Mutating a minibinder against a Bacteroidota endonuclease

The target was an endonuclease from Bacteroidota.

Target sequence: MPVVFVYALKNDLNSEVYVGMTSELDRRLQEHNKGKNRYTKAFRPWKIFFSESHPDFISARVREKYLKTASGKNWLKKQPGFLS

Starting binder sequence: QIDFDAILRTILAQMAEIEDEANRKVMQQLYEDVLAYAEGKAGKGDLYGLLDPDDPDFEEIAAQQ

The two are predicted to dock like this:
């Protein structure tokens, strides 16, 4: 069963958080920083400050949906990686 | 094997932490759709319909499943 990652990005320009899911964290981060995603091209460079693995795409999508909400983004902004 | 019981319990736990009514209703719909998929009453296409159509990551991940 392929592992699916749910991840969150931050930048040094503002407090925006982008949440996504991918099977290949490093490649996906490089795509964001090359400007291939219209939602993340404006505040590059981005870095991953949070990731978690899931055993299937359904569990990953469920978690991603939650983390995209205001409640989920507030939770992410309390994580140690966001504050460093 | 997908552990639907664990996924459904996770959705309920996440809904309890959401203060915004609109987002809670989105999660409630997600619960119902996952349940229908687990019971064989819906296909993967119905789960994909709950996802943001502007999210470029979903189709890549779904193609790998």
């Amino acid at each position: 069963m392929p592992v699916v990652f749910v991840y969150a990005l931050k930048n040094d320009l503002n407090s925006e958080v982008y949440v996504g899911m991918t099977s290949e964290l490093d490649r996906r981060l490089q795509e964001h920083n090359k400007g291939k995603n219209r939602y993340t091209k404006a505040f590059r460079p981005w870095k991953i400050f949070f990731s978690e693995s899931h055993p299937d795409f359904i569990s990953a999508r469920v978690r991603e949906k939650y983390l995209k909400t205001a409640s989920g983004k507030n939770w992410l902004k309390k994580q140690p990686g966001f504050l460093s | 094997q997908i552990d639907f019981d664990a996924i459904l319990r996770t959705i309920l736990a996440q809904m309890a932490e959401i203060e915004d009514e609109a987002n809670r209703k989105v999660m409630q719909q997600l619960y119902e759709d996952v349940l229908a998929y687990a019971e064989g009453k819906a296909g993967k296409g119905d789960l994909y319909g709950l996802l943001d159509p502007d999210d470029p990551d979903f189709e890549e991940i779904a193609a790998q499943q």

All structures and binding effects here were computed, and none was measured in an experiment.

1. The model suggested that Ile18→Leu, Met27→Phe and Gly49→Thr together improved recognition of the target over the starting design. In a binder loop, Leu18 kept the contact with target Tyr66 and added Thr69. Phe27, in helix 2, lay against target Lys65 and Tyr66 as methionine had, while loop residue Thr49 made a backbone hydrogen bond to target Lys65 where glycine had no lasting partner. This comparison could not apportion the credit. All three mutations were carried forward as the reference, meaning the best design so far.

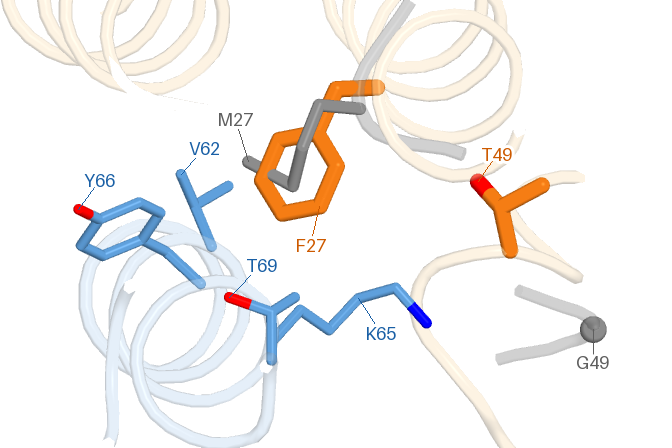
Met27→Phe and Gly49→Thr near target Val62, Lys65, Tyr66 and Thr69, with old side chains gray, new ones orange and target residues blue. Each close-up shows one of several predicted models, with close polar atoms joined by dashes; a bond that most other predictions lack is treated as absent in the text.

2. With Leu30→Phe, the binder was predicted to underperform the reference. Leu30, in helix 2, rested against target Val62, and the ring reached Arg61 as well. Binder Asp52 gained a salt bridge to target Lys68, but binder Leu50 left target Ile58 and binder Glu60 lost its hydrogen bond to target Thr22. The extra bulk may have disturbed the neighboring fit, and leucine stayed.

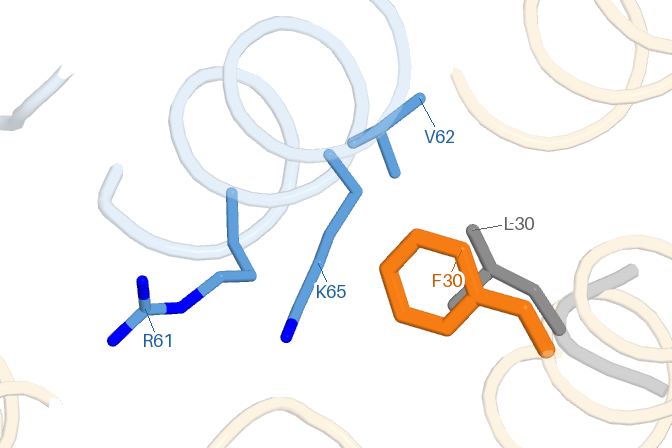
Leu30→Phe with target Arg61, Val62 and Lys65.

3. For the Ile61→Leu variant, predicted affinity stayed about level with the reference. In helix 3, isoleucine touched target Met21, while leucine touched both Met21 and Phe57. Meanwhile, binder Leu50 came away from target Ile58 and Arg61, and binder Glu60 no longer hydrogen-bonded to target Thr22. Gains and losses perhaps canceled, and the mutation was not kept.

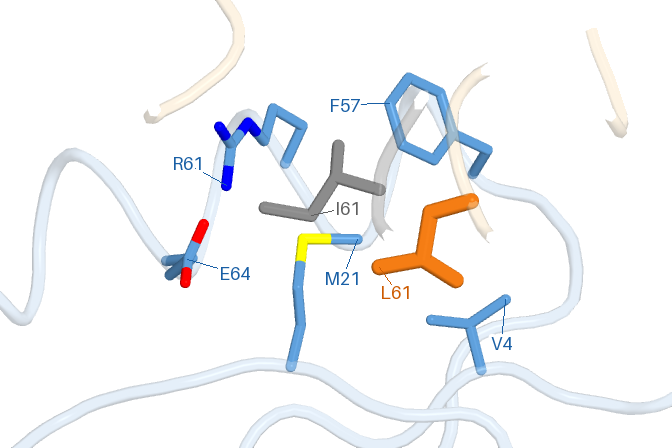
Ile61→Leu with target Val4, Met21, Phe57, Arg61 and Glu64.

4. For modeled binding, the combination of Tyr37→Trp, Asp57→Trp and Ile61→Phe was detrimental. Binder position 37, in helix 2, met target Ile58 with either ring. Loop residue Asp57 had made a hydrogen bond to target Tyr18 and a salt bridge to Arg28, whereas tryptophan lay on target Met21 and Thr22 and bonded to the Met21 backbone. Binder Phe61 traded target Met21 for Val4 and Phe57. Losing the charge pair was a plausible cost, though no mutation was isolated here. None was retained.

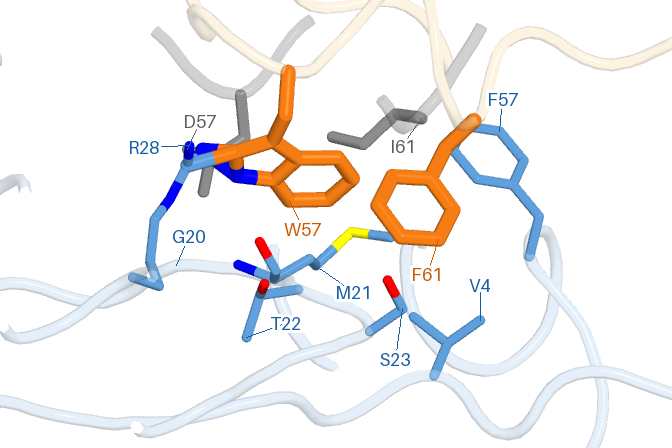
Asp57→Trp and Ile61→Phe with target residues including Val4, Met21, Thr22, Arg28 and Phe57, the old binder overlaid on the new pose.

5. Gly43→Glu left the binder's predicted hold on the target tighter than that of the reference. Neither residue at this loop position made a persistent target contact, so direct contacts did not explain the gain. Replacing glycine generally restricts the backbone, which might have steadied the loop. This variant became the reference.

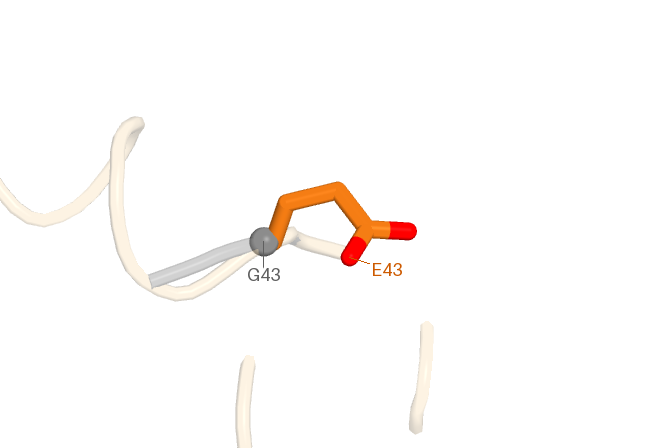
Gly43→Glu, with no target residue near enough to draw.

6. The model indicated that Asp57→Glu greatly hindered recognition of the target. In the reference, the aspartate hydrogen-bonded to target Tyr18 and Asn37 and formed salt bridges with Arg28 and Lys68, despite the nearby negative charge of target Glu64. Glutamate exchanged that whole network for contact and a hydrogen bond with target Thr22. Because the charge was unchanged, the likely problem was the extra methylene, which moves the carboxylate. Aspartate was kept.

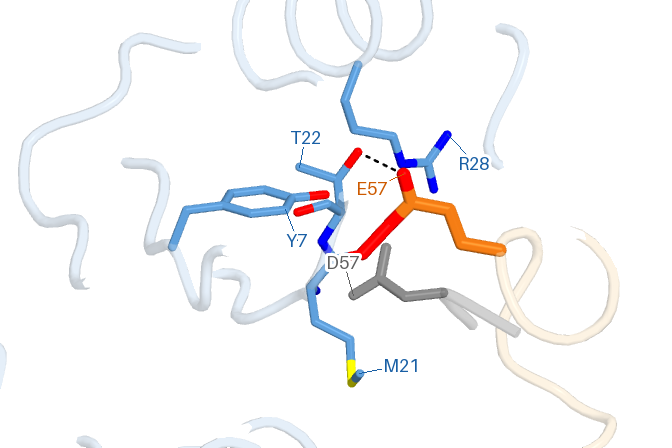
Asp57→Glu with target Tyr7, Met21, Thr22 and Arg28, the old binder overlaid on the new pose.

7. Assessed again, now alongside Glu43, Ile61→Leu gave a binder predicted to perform far below the reference. Here isoleucine touched target Met21, Phe57 and Arg61, and leucine retained only Met21. Helix 1 also lost links, from binder Gln14 to target Val62 and from binder Glu17 to target Tyr66 and Ser71. Isoleucine seemed better seated than in the earlier reference, leaving more to lose, so a previously neutral swap did not transfer between backgrounds. It was discarded.

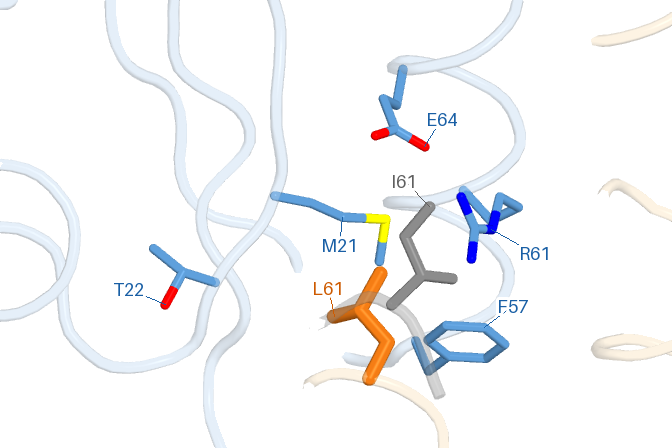
Ile61→Leu with target Met21, Thr22, Phe57, Arg61 and Glu64.

8. For the variant carrying Ala13→Glu, Glu17→Lys and Asp57→Glu, computed affinity fell below the reference. In binder helix 1, position 13 had no regular target partner either way, and Lys17 stayed against target Tyr66 but lost the backbone hydrogen bond to Ser71. Binder Glu57 again gave up the aspartate's network for a bond to target Thr22. Its earlier result alone made it the leading suspect, and the set was dropped.

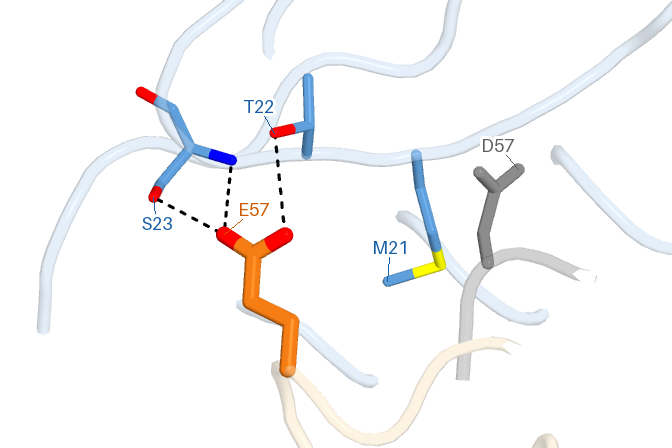
Asp57→Glu with target Met21, Thr22 and Ser23, the old binder overlaid on the new pose.

9. For binding to the target, the reversion Phe27→Met was predicted to be detrimental. Phenylalanine spanned target Lys65 and Tyr66, while methionine touched only Tyr66, although binder Leu30 picked up the lysine. A rigid ring probably suited the tyrosine ring and the lysine's hydrocarbon stem better than a flexible chain did. This isolated one mutation from the first variant and supported keeping Phe27, without settling the value of Leu18 or Thr49.

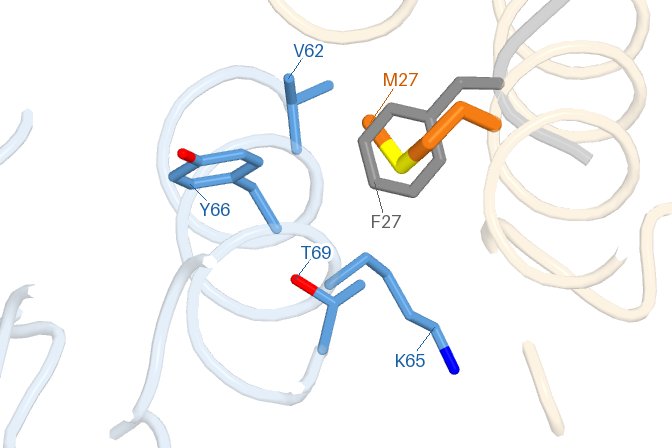
Phe27→Met with target Val62, Lys65, Tyr66 and Thr69.

10. Glu17→Asp left the modeled grip on the target much as it was. The shorter acid stayed against target Tyr66 and hydrogen-bonded to it, while the backbone bond to target Ser71 disappeared. Binder Phe27 gained target Thr69, and binder Gln14 lost its bond to the backbone of target Val62. This looked like an even exchange, and the reference kept Glu17.

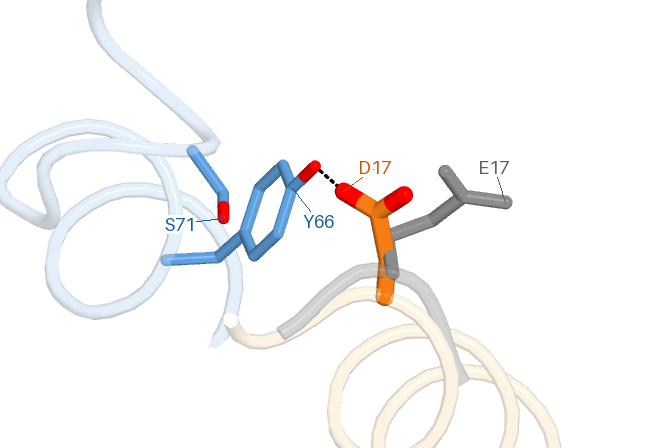
Glu17→Asp with target Tyr66 and Ser71.

11. According to the model, Ile61→Val hindered recognition of the target. Valine kept target Met21 and Phe57 and added Val4 and Thr22, but no longer reached Arg61. In the preceding loop, binder Asp57 lost its hydrogen bond to target Asn37 and its salt bridge to Lys68. The smaller side chain may have let helix 3 settle differently at that loop's expense, so touching more residues was no advantage. Isoleucine remained.

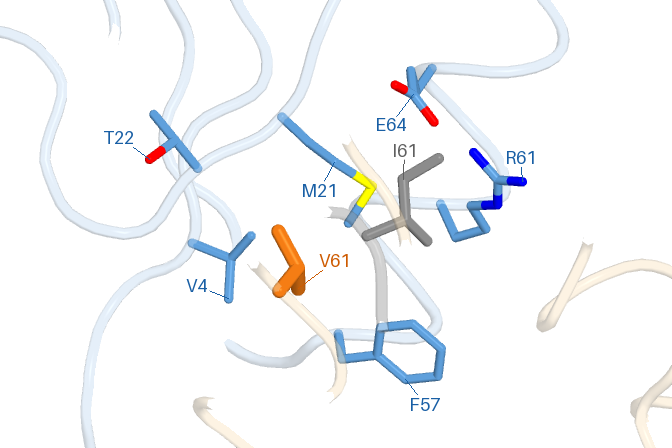
Ile61→Val with target Val4, Met21, Thr22, Phe57, Arg61 and Glu64.

12. When Gln64→Phe was assessed, the binder was predicted to perform like the reference. This helix 3 glutamine lay across target Val4, Met21, Thr22 and Phe57 and hydrogen-bonded to Ser23, including its backbone. Phenylalanine covered the same patch without those bonds, so added nonpolar contact plausibly compensated for them. The reference was unchanged.

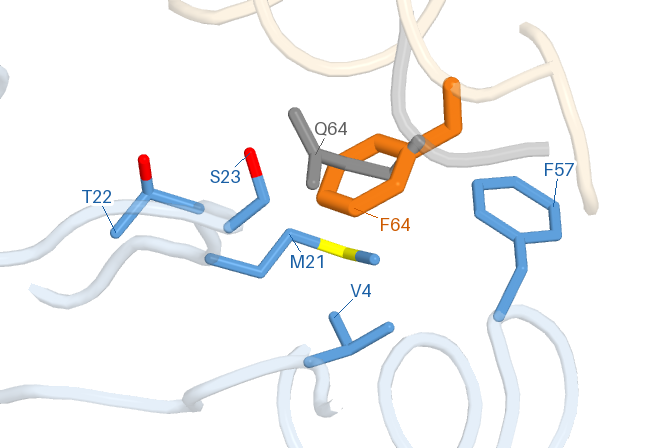
Gln64→Phe with target Val4, Met21, Thr22, Ser23 and Phe57.

13. With Asn23→Thr, Glu60→Gln and Gln64→Ser combined, expected affinity fell far below the reference. In helix 2, Thr23 only grazed target Thr69, on which asparagine had rested. In helix 3, Gln60 lost the glutamate's salt bridge to target Arg27, hydrogen bond to Thr22 and contact with Arg28. Binder Ser64 held none of the glutamine's partners, and the pose shifted. Removing charge and reach from one helix probably unseated it, but the individual costs were unresolved. The variant was set aside.

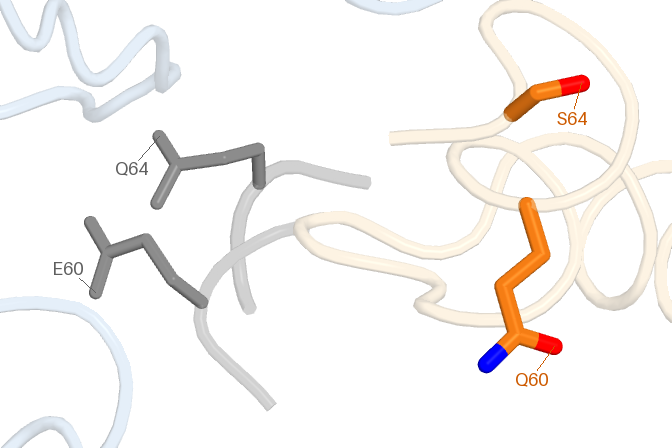
Glu60→Gln and Gln64→Ser, the old binder overlaid on the new pose, with no target residue near enough to draw.

14. For predicted binding, Pro56→Thr was strongly detrimental. The loop proline sat against target Tyr39, whereas threonine merely brushed target Arg28 and Asn37. Next door, binder Asp57 left target Tyr18 and hydrogen-bonded to Tyr7. Proline both fits well against aromatic rings and constrains the backbone, so it may have helped aim the aspartate. It stayed in the reference.

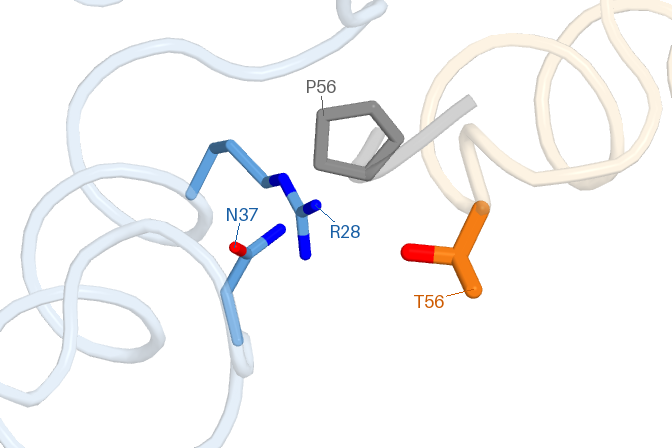
Pro56→Thr with target Arg28 and Asn37, the old binder overlaid on the new pose.

15. Lys44→Leu tightened the binder's computed hold on the target relative to the reference. The loop lysine had no sustained target contact, but leucine settled against target Phe57. Further contacts appeared between binder Ile7 and target Val62, binder Phe27 and target Thr69, and binder Leu30 and target Lys65. A nonpolar side chain likely covered the aromatic ring better than a flexible, charged one. Leu44 was carried into the new reference.

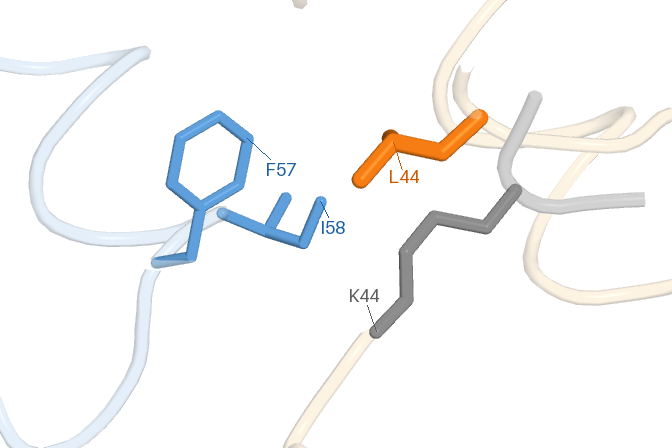
Lys44→Leu with target Phe57 and Ile58.

16. The model suggested that Ile61→Val, now with Leu44 present, severely hindered recognition of the target. Valine again touched target Met21 and Phe57 without reaching Arg61. Binder Ile7, Phe27 and Leu50 lost target Val62, Thr69 and Ile58, respectively, and binder Asp55 came close to the similarly charged target Glu64. Removing a single methyl group appeared to affect seating across the interface, and isoleucine was retained.

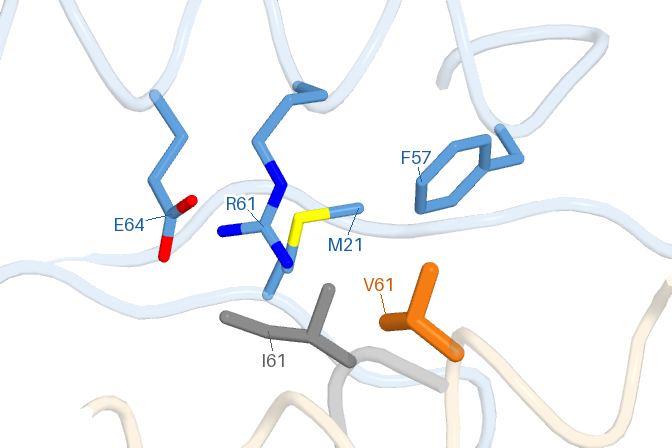
Ile61→Val with target Met21, Phe57, Arg61 and Glu64.

17. With Ile7→Leu, the binder underperformed the reference in the predictions. Both isomers contacted target Ile58, Ser59 and Val62 from helix 1, so their immediate partners did not explain the difference. However, binder Val34 and Leu50 came off target Ile58 as binder Ile2 moved onto it. The changed branching may have upset the shared fit around that residue. Ile7 stayed.

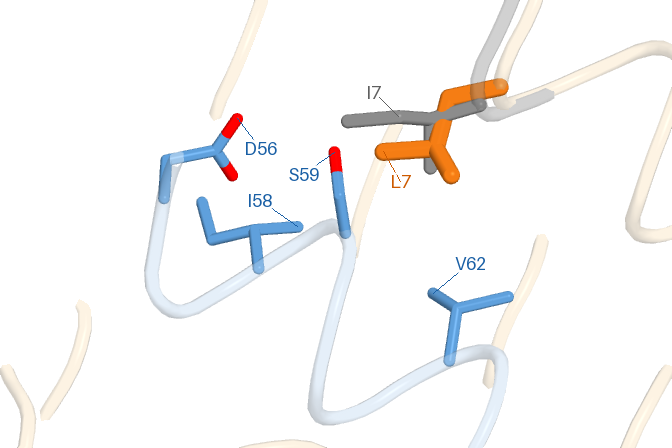
Ile7→Leu with target Asp56, Ile58, Ser59 and Val62.

18. For the Thr10→Ala, Val34→Ile and Ile61→Met variant, modeled affinity dropped relative to the reference. Ala10, in helix 1, lost threonine's marginal contact with target Val62. In helix 2, Ile34 only skimmed target Ile58 and Val62, where valine had sat against Ile58. Binder Met61 lost target Met21 and Arg61 and scarcely met Phe57. Poorer nonpolar fit was a reasonable reading, though no single mutation could be blamed. None was kept.

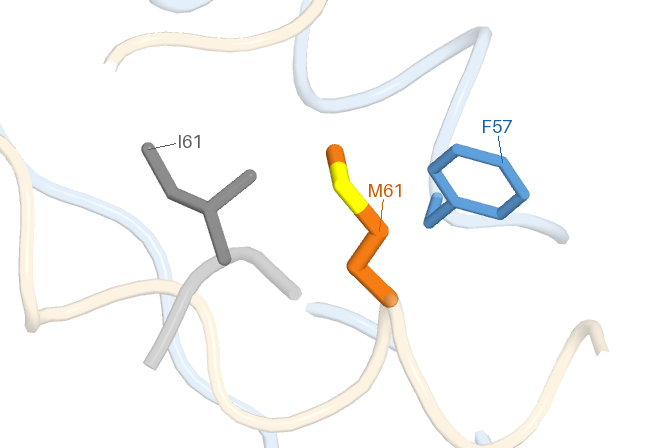
Ile61→Met with target Phe57, the old binder overlaid on the new pose.

19. For binding to the target, Asp57→Leu was predicted to be highly detrimental. The variant could not be placed reliably on the target, so its contacts were unknown. Leucine could supply neither the aspartate's hydrogen bonds to target Tyr18 and Asn37 nor its salt bridge to Arg28. That was consistent with a preference for a short acid here, and the reference stood.

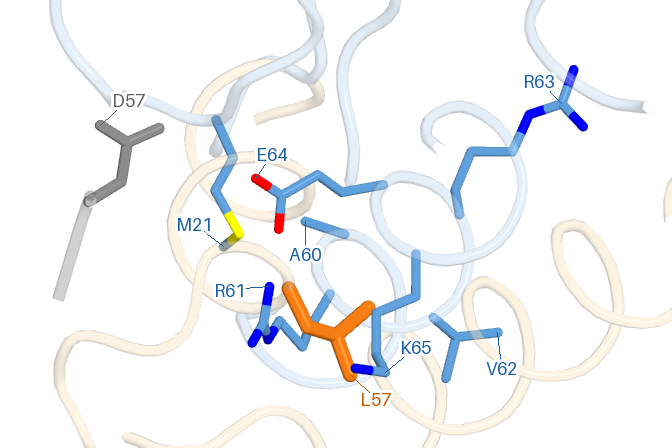
Asp57→Leu with target Met21 and Ala60 through Lys65, the variant overlaid on the earlier design's pose.

The best design overall was variant 15, which carried Ile18→Leu, Met27→Phe, Gly43→Glu, Lys44→Leu and Gly49→Thr. It was predicted to bind far better than the starting design, with a confidently modeled interface.

Final binder sequence: QIDFDAILRTILAQMAELEDEANRKVFQQLYEDVLAYAEGKAELGDLYTLLDPDDPDFEEIAAQQ

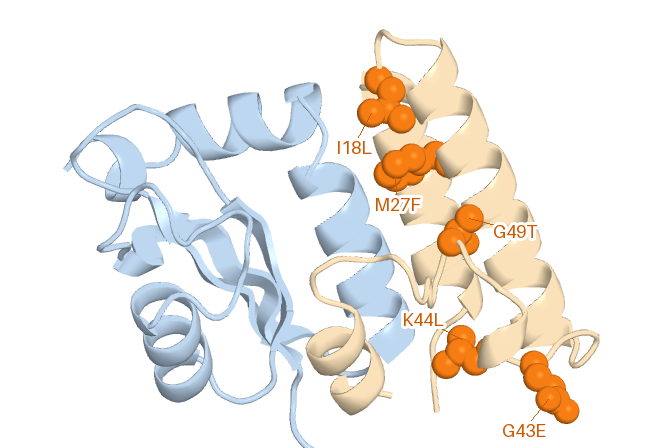
The final complex, with the target pale blue, the binder pale orange and side chains that differ from the start as orange spheres.

The predictions favored closely fitted nonpolar side chains along the target surface formed by Phe57, Ile58, Val62, Lys65 and Tyr66. On the binder, that meant isoleucine at 7, phenylalanine at 27 and leucine at 30 and 44. Binder Leu18 and Thr49 also made contacts but were never tested alone, and glutamate was preferred to glycine at 43 without a steady target partner.

On the adjoining surface, they favored binder Pro56 against target Tyr39, the short acid Asp57 among target Tyr18, Arg28 and Asn37, and binder Ile61 against target Met21, Phe57 and Arg61. Binder Glu60, paired with target Arg27, and a side chain at 64 large enough to cover target Met21 through Ser23 also appeared useful, though that evidence came largely from a combined variant. Binder position 64 accepted glutamine or phenylalanine, and 17 accepted either acid. The predictions argued against lengthening binder Asp57 or making it hydrophobic, exchanging Pro56 for threonine, putting phenylalanine at 30, or treating similar nonpolar residues as interchangeable with isoleucine at 7 and 61.